# Nanobody mutations against a Chryseolinea DUF4878 domain-containing protein

Target sequence: MRYFLQILTITTAFILFSCGSDSPEGTVKQFLKNIDNFEHDKAEACITENYRESLDNVKKASAGWSESKKETYKKVAKPYNILLKEKTDSTASVFVGLDTDGGMPMRTMFLLKKRNGRWLIDKSEEQF

Starting nanobody, numbered sequentially like the target: QVQLQESGGGLVQPGGSLRLSCAASGSISSFKRMGWYRQAPGKQRELVAAINKRGSTRYADSVKGRFTISRDNAKNTVYLQMNSLKPEDTAVYYCTASPAVFRFEYWGQGTQVTVSS

Structure prediction before any mutation:
Amino acid sequence: MRYFLQILTITTAFILFSCGSDSPEGTVKQFLKNIDNFEHDKAEACITENYRESLDNVKKASAGWSESKKETYKKVAKPYNILLKEKTDSTASVFVGLDTDGGMPMRTMFLLKKRNGRWLIDKSEEQF
Amino acid sequence: QVQLQESGGGLVQPGGSLRLSCAASGSISSFKRMGWYRQAPGKQRELVAAINKRGSTRYADSVKGRFTISRDNAKNTVYLQMNSLKPEDTAVYYCTASPAVFRFEYWGQGTQVTVSS
């Protein structure tokens, strides 16, 4: 325990454990903010190990983007709707969707687990 | 990098059928969602069909019962079987694929479908 904290202290100058939220919706909002800003280390703090492959695919999707393209992407507004569907003491489901005229409604259901008092994204599925 | 390549478009008579295919190539081996949009001249781009990784589907009301979307996850390929085609189905059909959570969606260049007698 003390050795683990010492390692975190040495290496955490650029890593924030800020995604731990007291709500499932809060975790999902922070995860989306982090991936939209290419803050992948911060996004990793929002997930369980089960969601790592999905985060890796997010990283790959923009890995070849120029810095100019990334800056343009960050500046585009990305409004969404969020809805808590179910919550137990240890699990939750949260829908996130785009409400766009004439576009495809995009809905993702996030499944979350509570670990050590924090809500973490464990799985997601595109919902229609 | 991901590239989407559509095929199977063309000219067909009303009542006919076409099968569109779209293969994804590149560094990403898994997509949460694949789908098809279309755009007719002078109209906005509209959803035709979408399919998630588990096989759940969604269709525009105008194509329900006539079109069937399917996917082969091992080949990263999505298909659109279009039956009972009508002149109003005439459009450029675009393949789409998203590797994650409705973000970072890729689009193909499109394939023309023309339904004319």

All structures and binding effects here were computed, and would need experiments to confirm them.

## CDR2 and CDR3 contacts

The first candidate was Ala50Asp + Arg54Asn + Ala100Ser. Ala50 had packed against target Phe128, Arg54 had formed a salt bridge with target Glu125, and Ala100 had grazed target Val58. The result was a predicted loss. The bridge vanished and Asp50 hardly reached Phe128, perhaps because a carboxylate suits an aromatic face poorly.

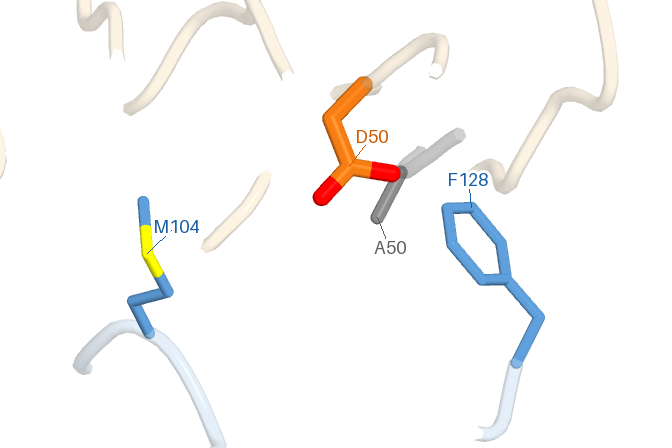
Ala50Asp near target Met104 and Phe128, with the old side chain gray, the new one orange and target residues blue. Here and below, any dashes link polar atoms that lie close in one sampled model; only those that persist from model to model count as bonds in the text.

Arg54Gly + Arg58Ala + Phe104Asn replaced the same bridging arginine, another lying on target Phe128, and a ring nestled among target Phe38, Val58, Ala61, Trp65 and Tyr73. A loss was predicted. The pose shifted, and Asn104 only hydrogen-bonded to Tyr73, so forfeited hydrophobic packing may have contributed.

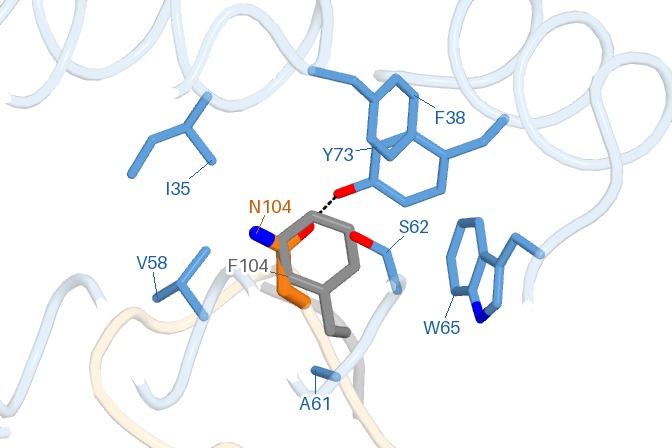
Phe104Asn among target Phe38, Val58, Trp65 and Tyr73.

Val101Asn changed a residue resting on target Thr108 and Phe110, and brought a predicted loss. Asn101 made a backbone hydrogen bond with Thr108 but left Phe110. Its amide may have been costly to bury there.

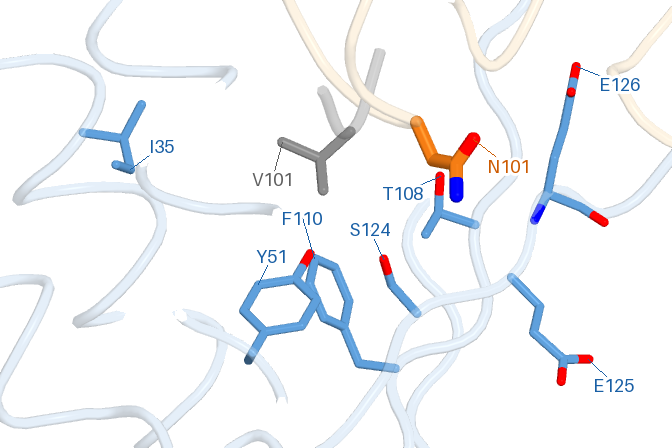
Val101Asn near target Thr108, Phe110 and Glu126.

Asn52Ile + Arg58Leu + Val101Ser altered that valine, the arginine on target Phe128, and an asparagine hydrogen-bonded to target Glu125 and Glu126. Predicted binding held level. Ile52 and Leu58 both lay against Phe128, while Ser101 made only glancing contacts. New packing may have offset lost contacts, and valine was evidently not indispensable.

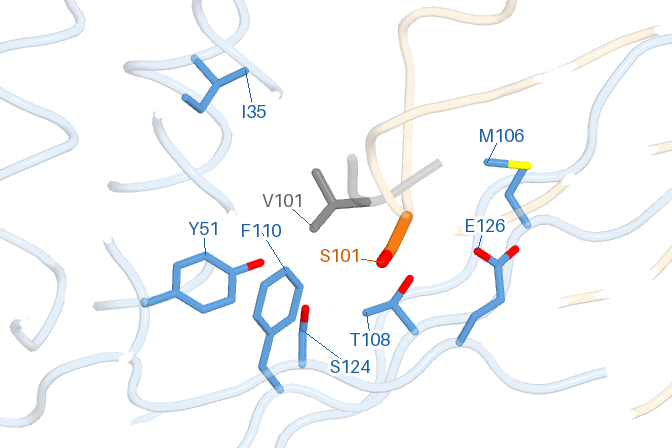
Val101Ser near target Met106, Thr108 and Glu126.

Ala50Gly removed the methyl group touching target Phe128. This registered as a predicted loss. Like aspartate earlier, glycine scarcely met the ring, suggesting that a small nonpolar contact was useful here.

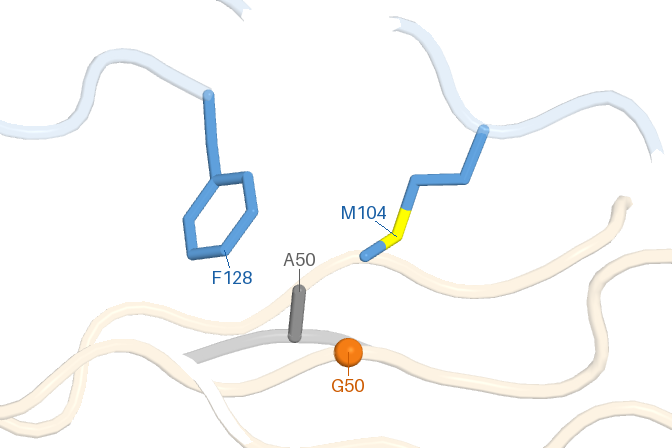
Ala50Gly beside target Met104 and Phe128.

Thr57Val changed a residue that only brushed target Phe128. The prediction was essentially unchanged, and the starting design remained the parent. Valine was equally peripheral, which probably explained the indifference.

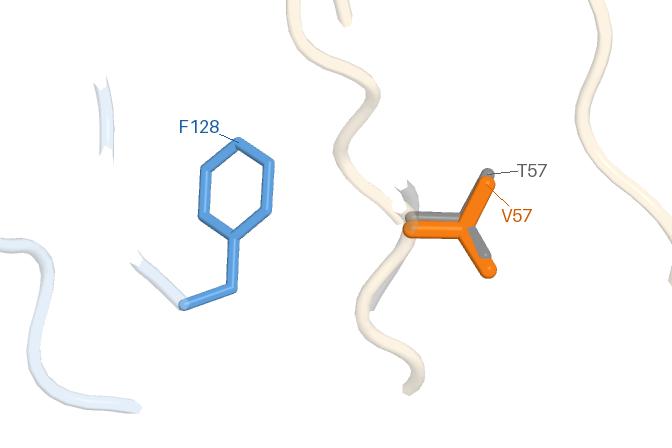
Thr57Val near target Phe128.

## CDR1 and its neighboring loops

In Ser30Asn + Lys32Glu + Arg54Ser, Ser30 had grazed target Asn57, Lys32 had hydrogen-bonded to target Ser54, and Arg54 had paired with target Glu125. A predicted gain made this the parent. Asn30 bonded to target Glu53, Glu32 to target Ser124 and the backbone of Glu125 and Glu126, and binder Ser54 to Glu125. The new hydrogen bonds plausibly helped, though no mutation could be credited alone.

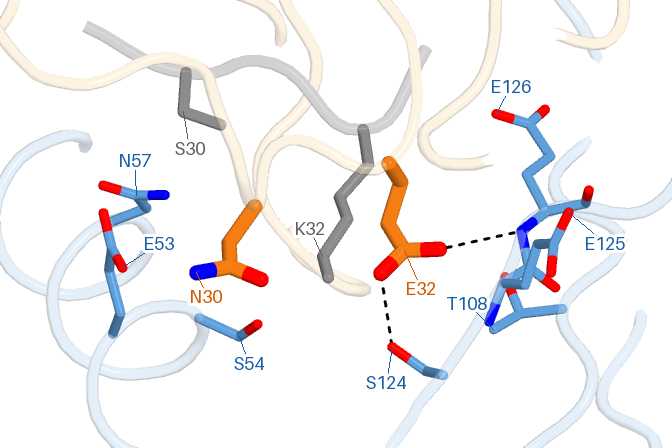
Lys32Glu and Ser30Asn near target Glu53, Asn57 and Ser124 through Glu126.

Lys53Ser removed a hydrogen bond to the backbone of target Ser124. It gave a predicted gain and was carried forward. Ser53 made no lasting contact, but binder Ile28 settled against target Asn57 and Ala61 while Asn30 left target Glu53. The shorter side chain may have let CDR1 seat better.

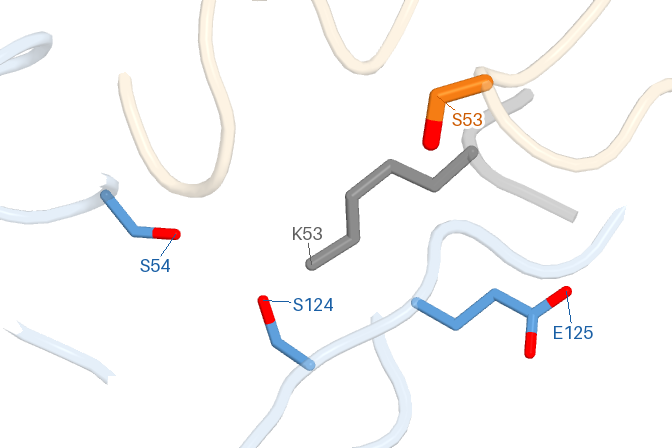
Lys53Ser near target Ser54, Ser124 and Glu125.

Next came Ser27Met + Ile28Val + Tyr106Leu. Ser27 had made a backbone hydrogen bond with target Lys60, Ile28 had touched target Asn57 and Ala61, and Tyr106 had packed against Ala61 and bonded to its backbone. The outcome was a predicted loss. Val28 moved to target Asp56 and Lys60, and both hydrogen bonds disappeared, possibly loosening the hold on this helix.

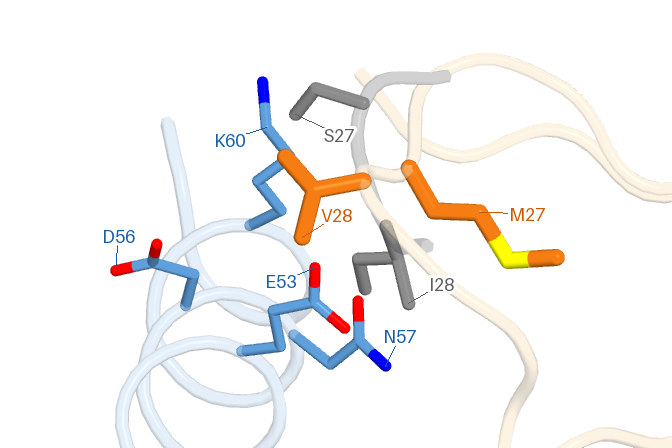
Ile28Val and Ser27Met near target Asp56, Asn57 and Lys60, with the old binder laid onto the new pose.

Ile28Val + Glu32Asp + Ala100Gly shortened the same isoleucine, a glutamate bonded to the backbone of target Glu126, and an alanine skimming target Tyr51, Val58 and Ser124. The predicted loss was large. Val28 retained its helix contacts, but Gly100 touched nothing steadily and Asp32 lost the bond, probably for lack of reach.

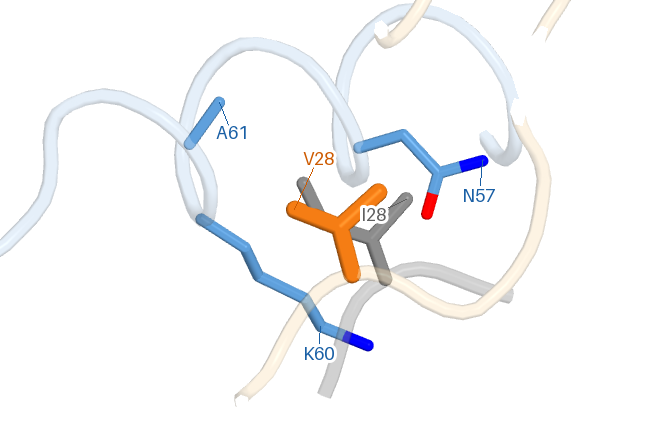
Ile28Val against target Asn57, Lys60 and Ala61.

## CDR3 and the CDR2 edge

Ser98Asn + Phe102Tyr + Arg103Gly followed. Ser98 had lacked steady contacts. In this parent, Phe102 lay against target Val58, Ala61, Ser62 and Trp65, while Arg103 bridged to target Asp36 and packed against target Tyr73, Tyr80 and Leu98. A large predicted loss resulted. Tyr102 relocated toward target Phe31, Ile35 and Phe110, and Gly103 only grazed Tyr73. Losing arginine's charge and long packing surface was a likely contributor.

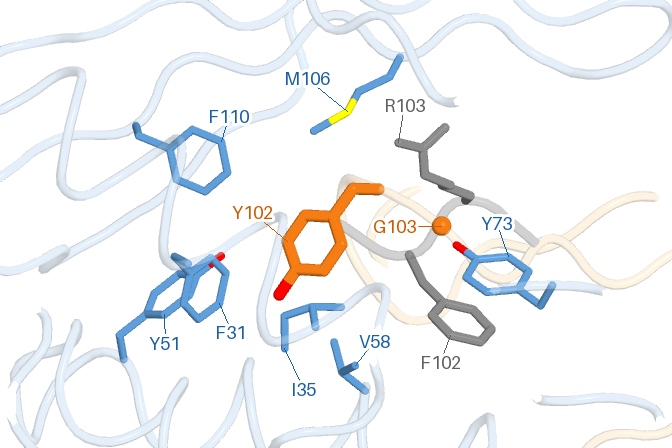
Phe102Tyr and Arg103Gly near target Phe31, Ile35, Tyr73 and Phe110.

Ser54Arg replaced a serine hydrogen-bonded to target Glu125. Neither gain nor loss was predicted, and serine stayed. The salt bridge returned, but such pairs may add little when water competes for them.

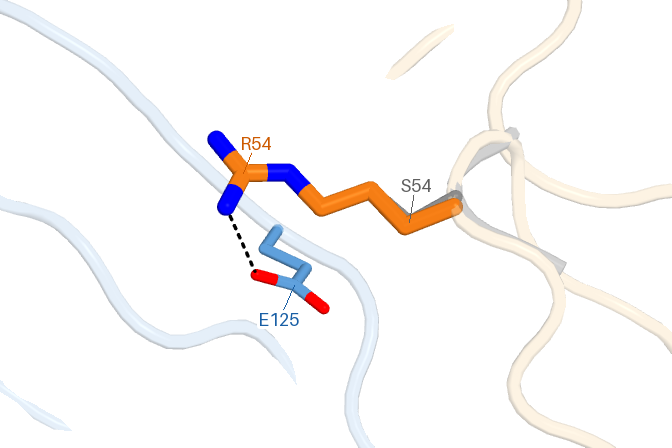
Ser54Arg beside target Glu125.

Asn30Ser + Arg58Tyr + Ser98Thr changed an asparagine grazing target Asn57, an arginine on target Phe128 close to the likewise positive target Arg107, and a serine without steady contacts. This was a predicted gain and became the parent. Ser30 bonded to Asn57, Tyr58 kept the Phe128 contact, and Thr98 reached target Met106. Relieved repulsion and added contacts could each have helped.

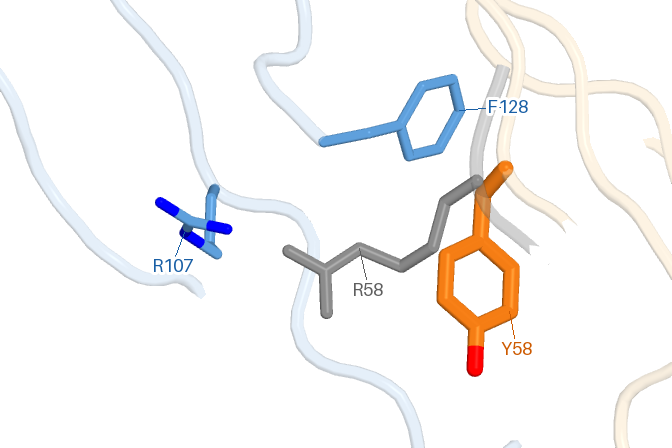
Arg58Tyr near target Arg107 and Phe128.

Ser54Arg + Phe102Tyr + Arg103Gly revisited the serine at target Glu125, the ring by target Trp65 and the arginine at target Asp36. Predicted binding suffered a large loss. Tyr102 again moved toward target Phe31 and Ile35, and Gly103 made no stable contact. Since Ser54Arg alone had been neutral, the CDR3 pair was probably responsible.

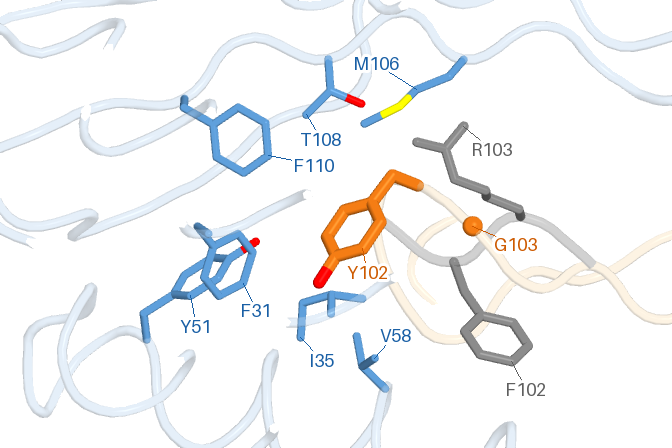
Phe102Tyr and Arg103Gly near target Phe31, Ile35 and Val58.

## Loop contacts from the target's helices to its tail

Tyr58Ser + Phe102Gly + Tyr106Leu removed rings from target Phe128, the Val58–Trp65 patch and Ala61, respectively. The candidate showed a large predicted loss. Ser58 still touched Phe128, but Gly102 made only faint contacts, and Leu106 and Ile28 both left the helix. Lost packing there seemed the likeliest cause.

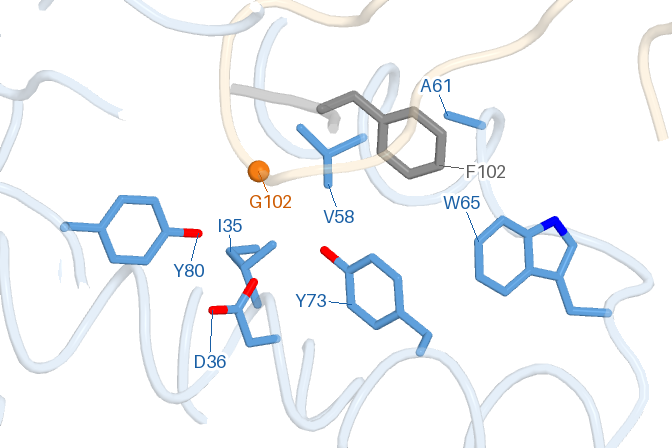
Phe102Gly near target Val58, Ala61, Trp65 and Tyr73.

In Arg33Lys + Ser56Arg + Phe102Tyr, Arg33 had bridged to target Glu126 and bonded to the backbone of target Met104 and Pro105. Ser56 had skimmed target Glu125 and Phe128, and Phe102 had occupied its helical patch. A large loss was predicted. Lys33 touched only Phe128, Arg56 bonded to target Gln127, and Tyr102 moved to target Met106. Lysine perhaps could not reproduce arginine's branched hydrogen bonding, though the displaced ring may also have mattered.

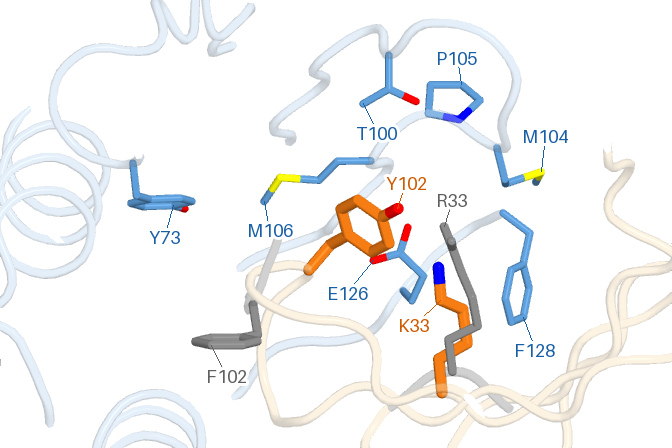
Phe102Tyr and Arg33Lys near target Met104, Pro105, Met106, Glu126 and Phe128.

Tyr58Val replaced the ring lying on target Phe128. The prediction stayed flat, so tyrosine was kept. Valine packed there too, suggesting that aromaticity was unnecessary.

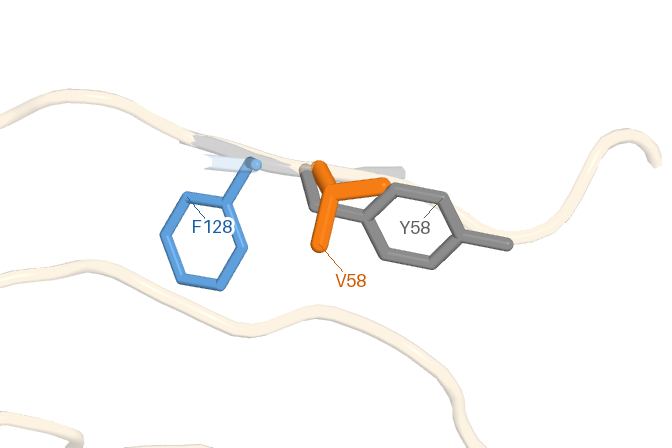
Tyr58Val against target Phe128.

Ser54His + Arg103Leu + Tyr106Met changed residues bonded to target Glu125, Asp36 and Ala61, respectively. The combination produced a large predicted loss. His54 merely packed against Glu125, Leu103 touched only target Val58, and Met106 of the binder lost contact. Hydrophobic bulk apparently could not replace these polar interactions.

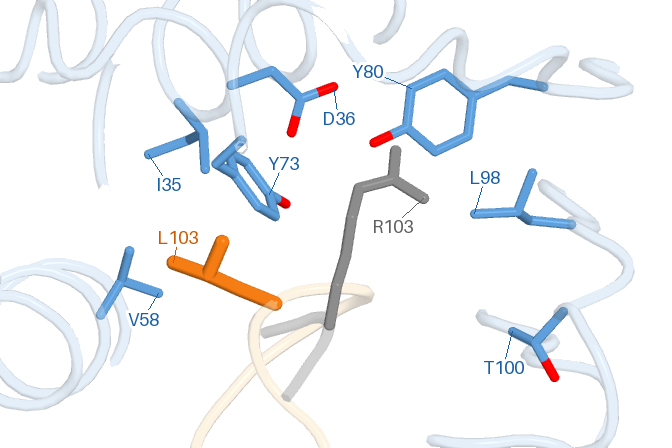
Arg103Leu near target Asp36, Val58 and Tyr73.

## What the target wants from a binder

The best design carried Lys32Glu + Lys53Ser + Arg54Ser + Arg58Tyr + Ser98Thr, with position 30 back at serine. It showed a large predicted gain over the start and a confidently modelled interface.

Final nanobody: QVQLQESGGGLVQPGGSLRLSCAASGSISSFERMGWYRQAPGKQRELVAAINSSGSTYYADSVKGRFTISRDNAKNTVYLQMNSLKPEDTAVYYCTATPAVFRFEYWGQGTQVTVSS

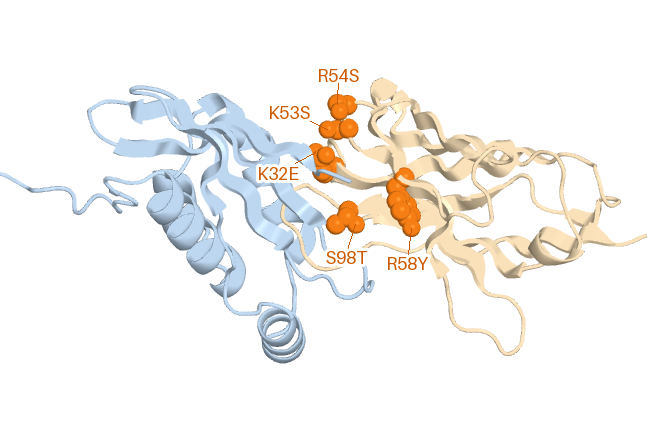
The final complex, with the target pale blue, the binder pale orange and side chains that differ from the start as orange spheres.

The predictions favored a CDR3 with Phe102 against target Val58, Ala61 and Trp65, Arg103 paired with target Asp36, Phe104 near target Trp65 and Tyr73, and Tyr106 at target Ala61. Every candidate altering these residues lost ground, although each carried several mutations.

In CDR1, the predictions favored Ile28 and hydrogen-bonding serines along the helix bearing target Asn57, a glutamate at 32 long enough to reach the backbone of target Glu126, and Arg33 bridging to that residue's side chain. In CDR2 they favored alanine at 50 against target Phe128 and serine over lysine at 53. Binder positions 54, 57 and 58 were more forgiving, though an uncharged residue at 58 may be preferable near target Arg107.

The clearest single mutations to avoid were Ala50Gly and Val101Asn. More broadly, the predictions argued against shortening side chains that supplied hydrogen bonds in CDR1, stripping CDR3 of its rings or arginine, or adding a hydroxyl to Phe102.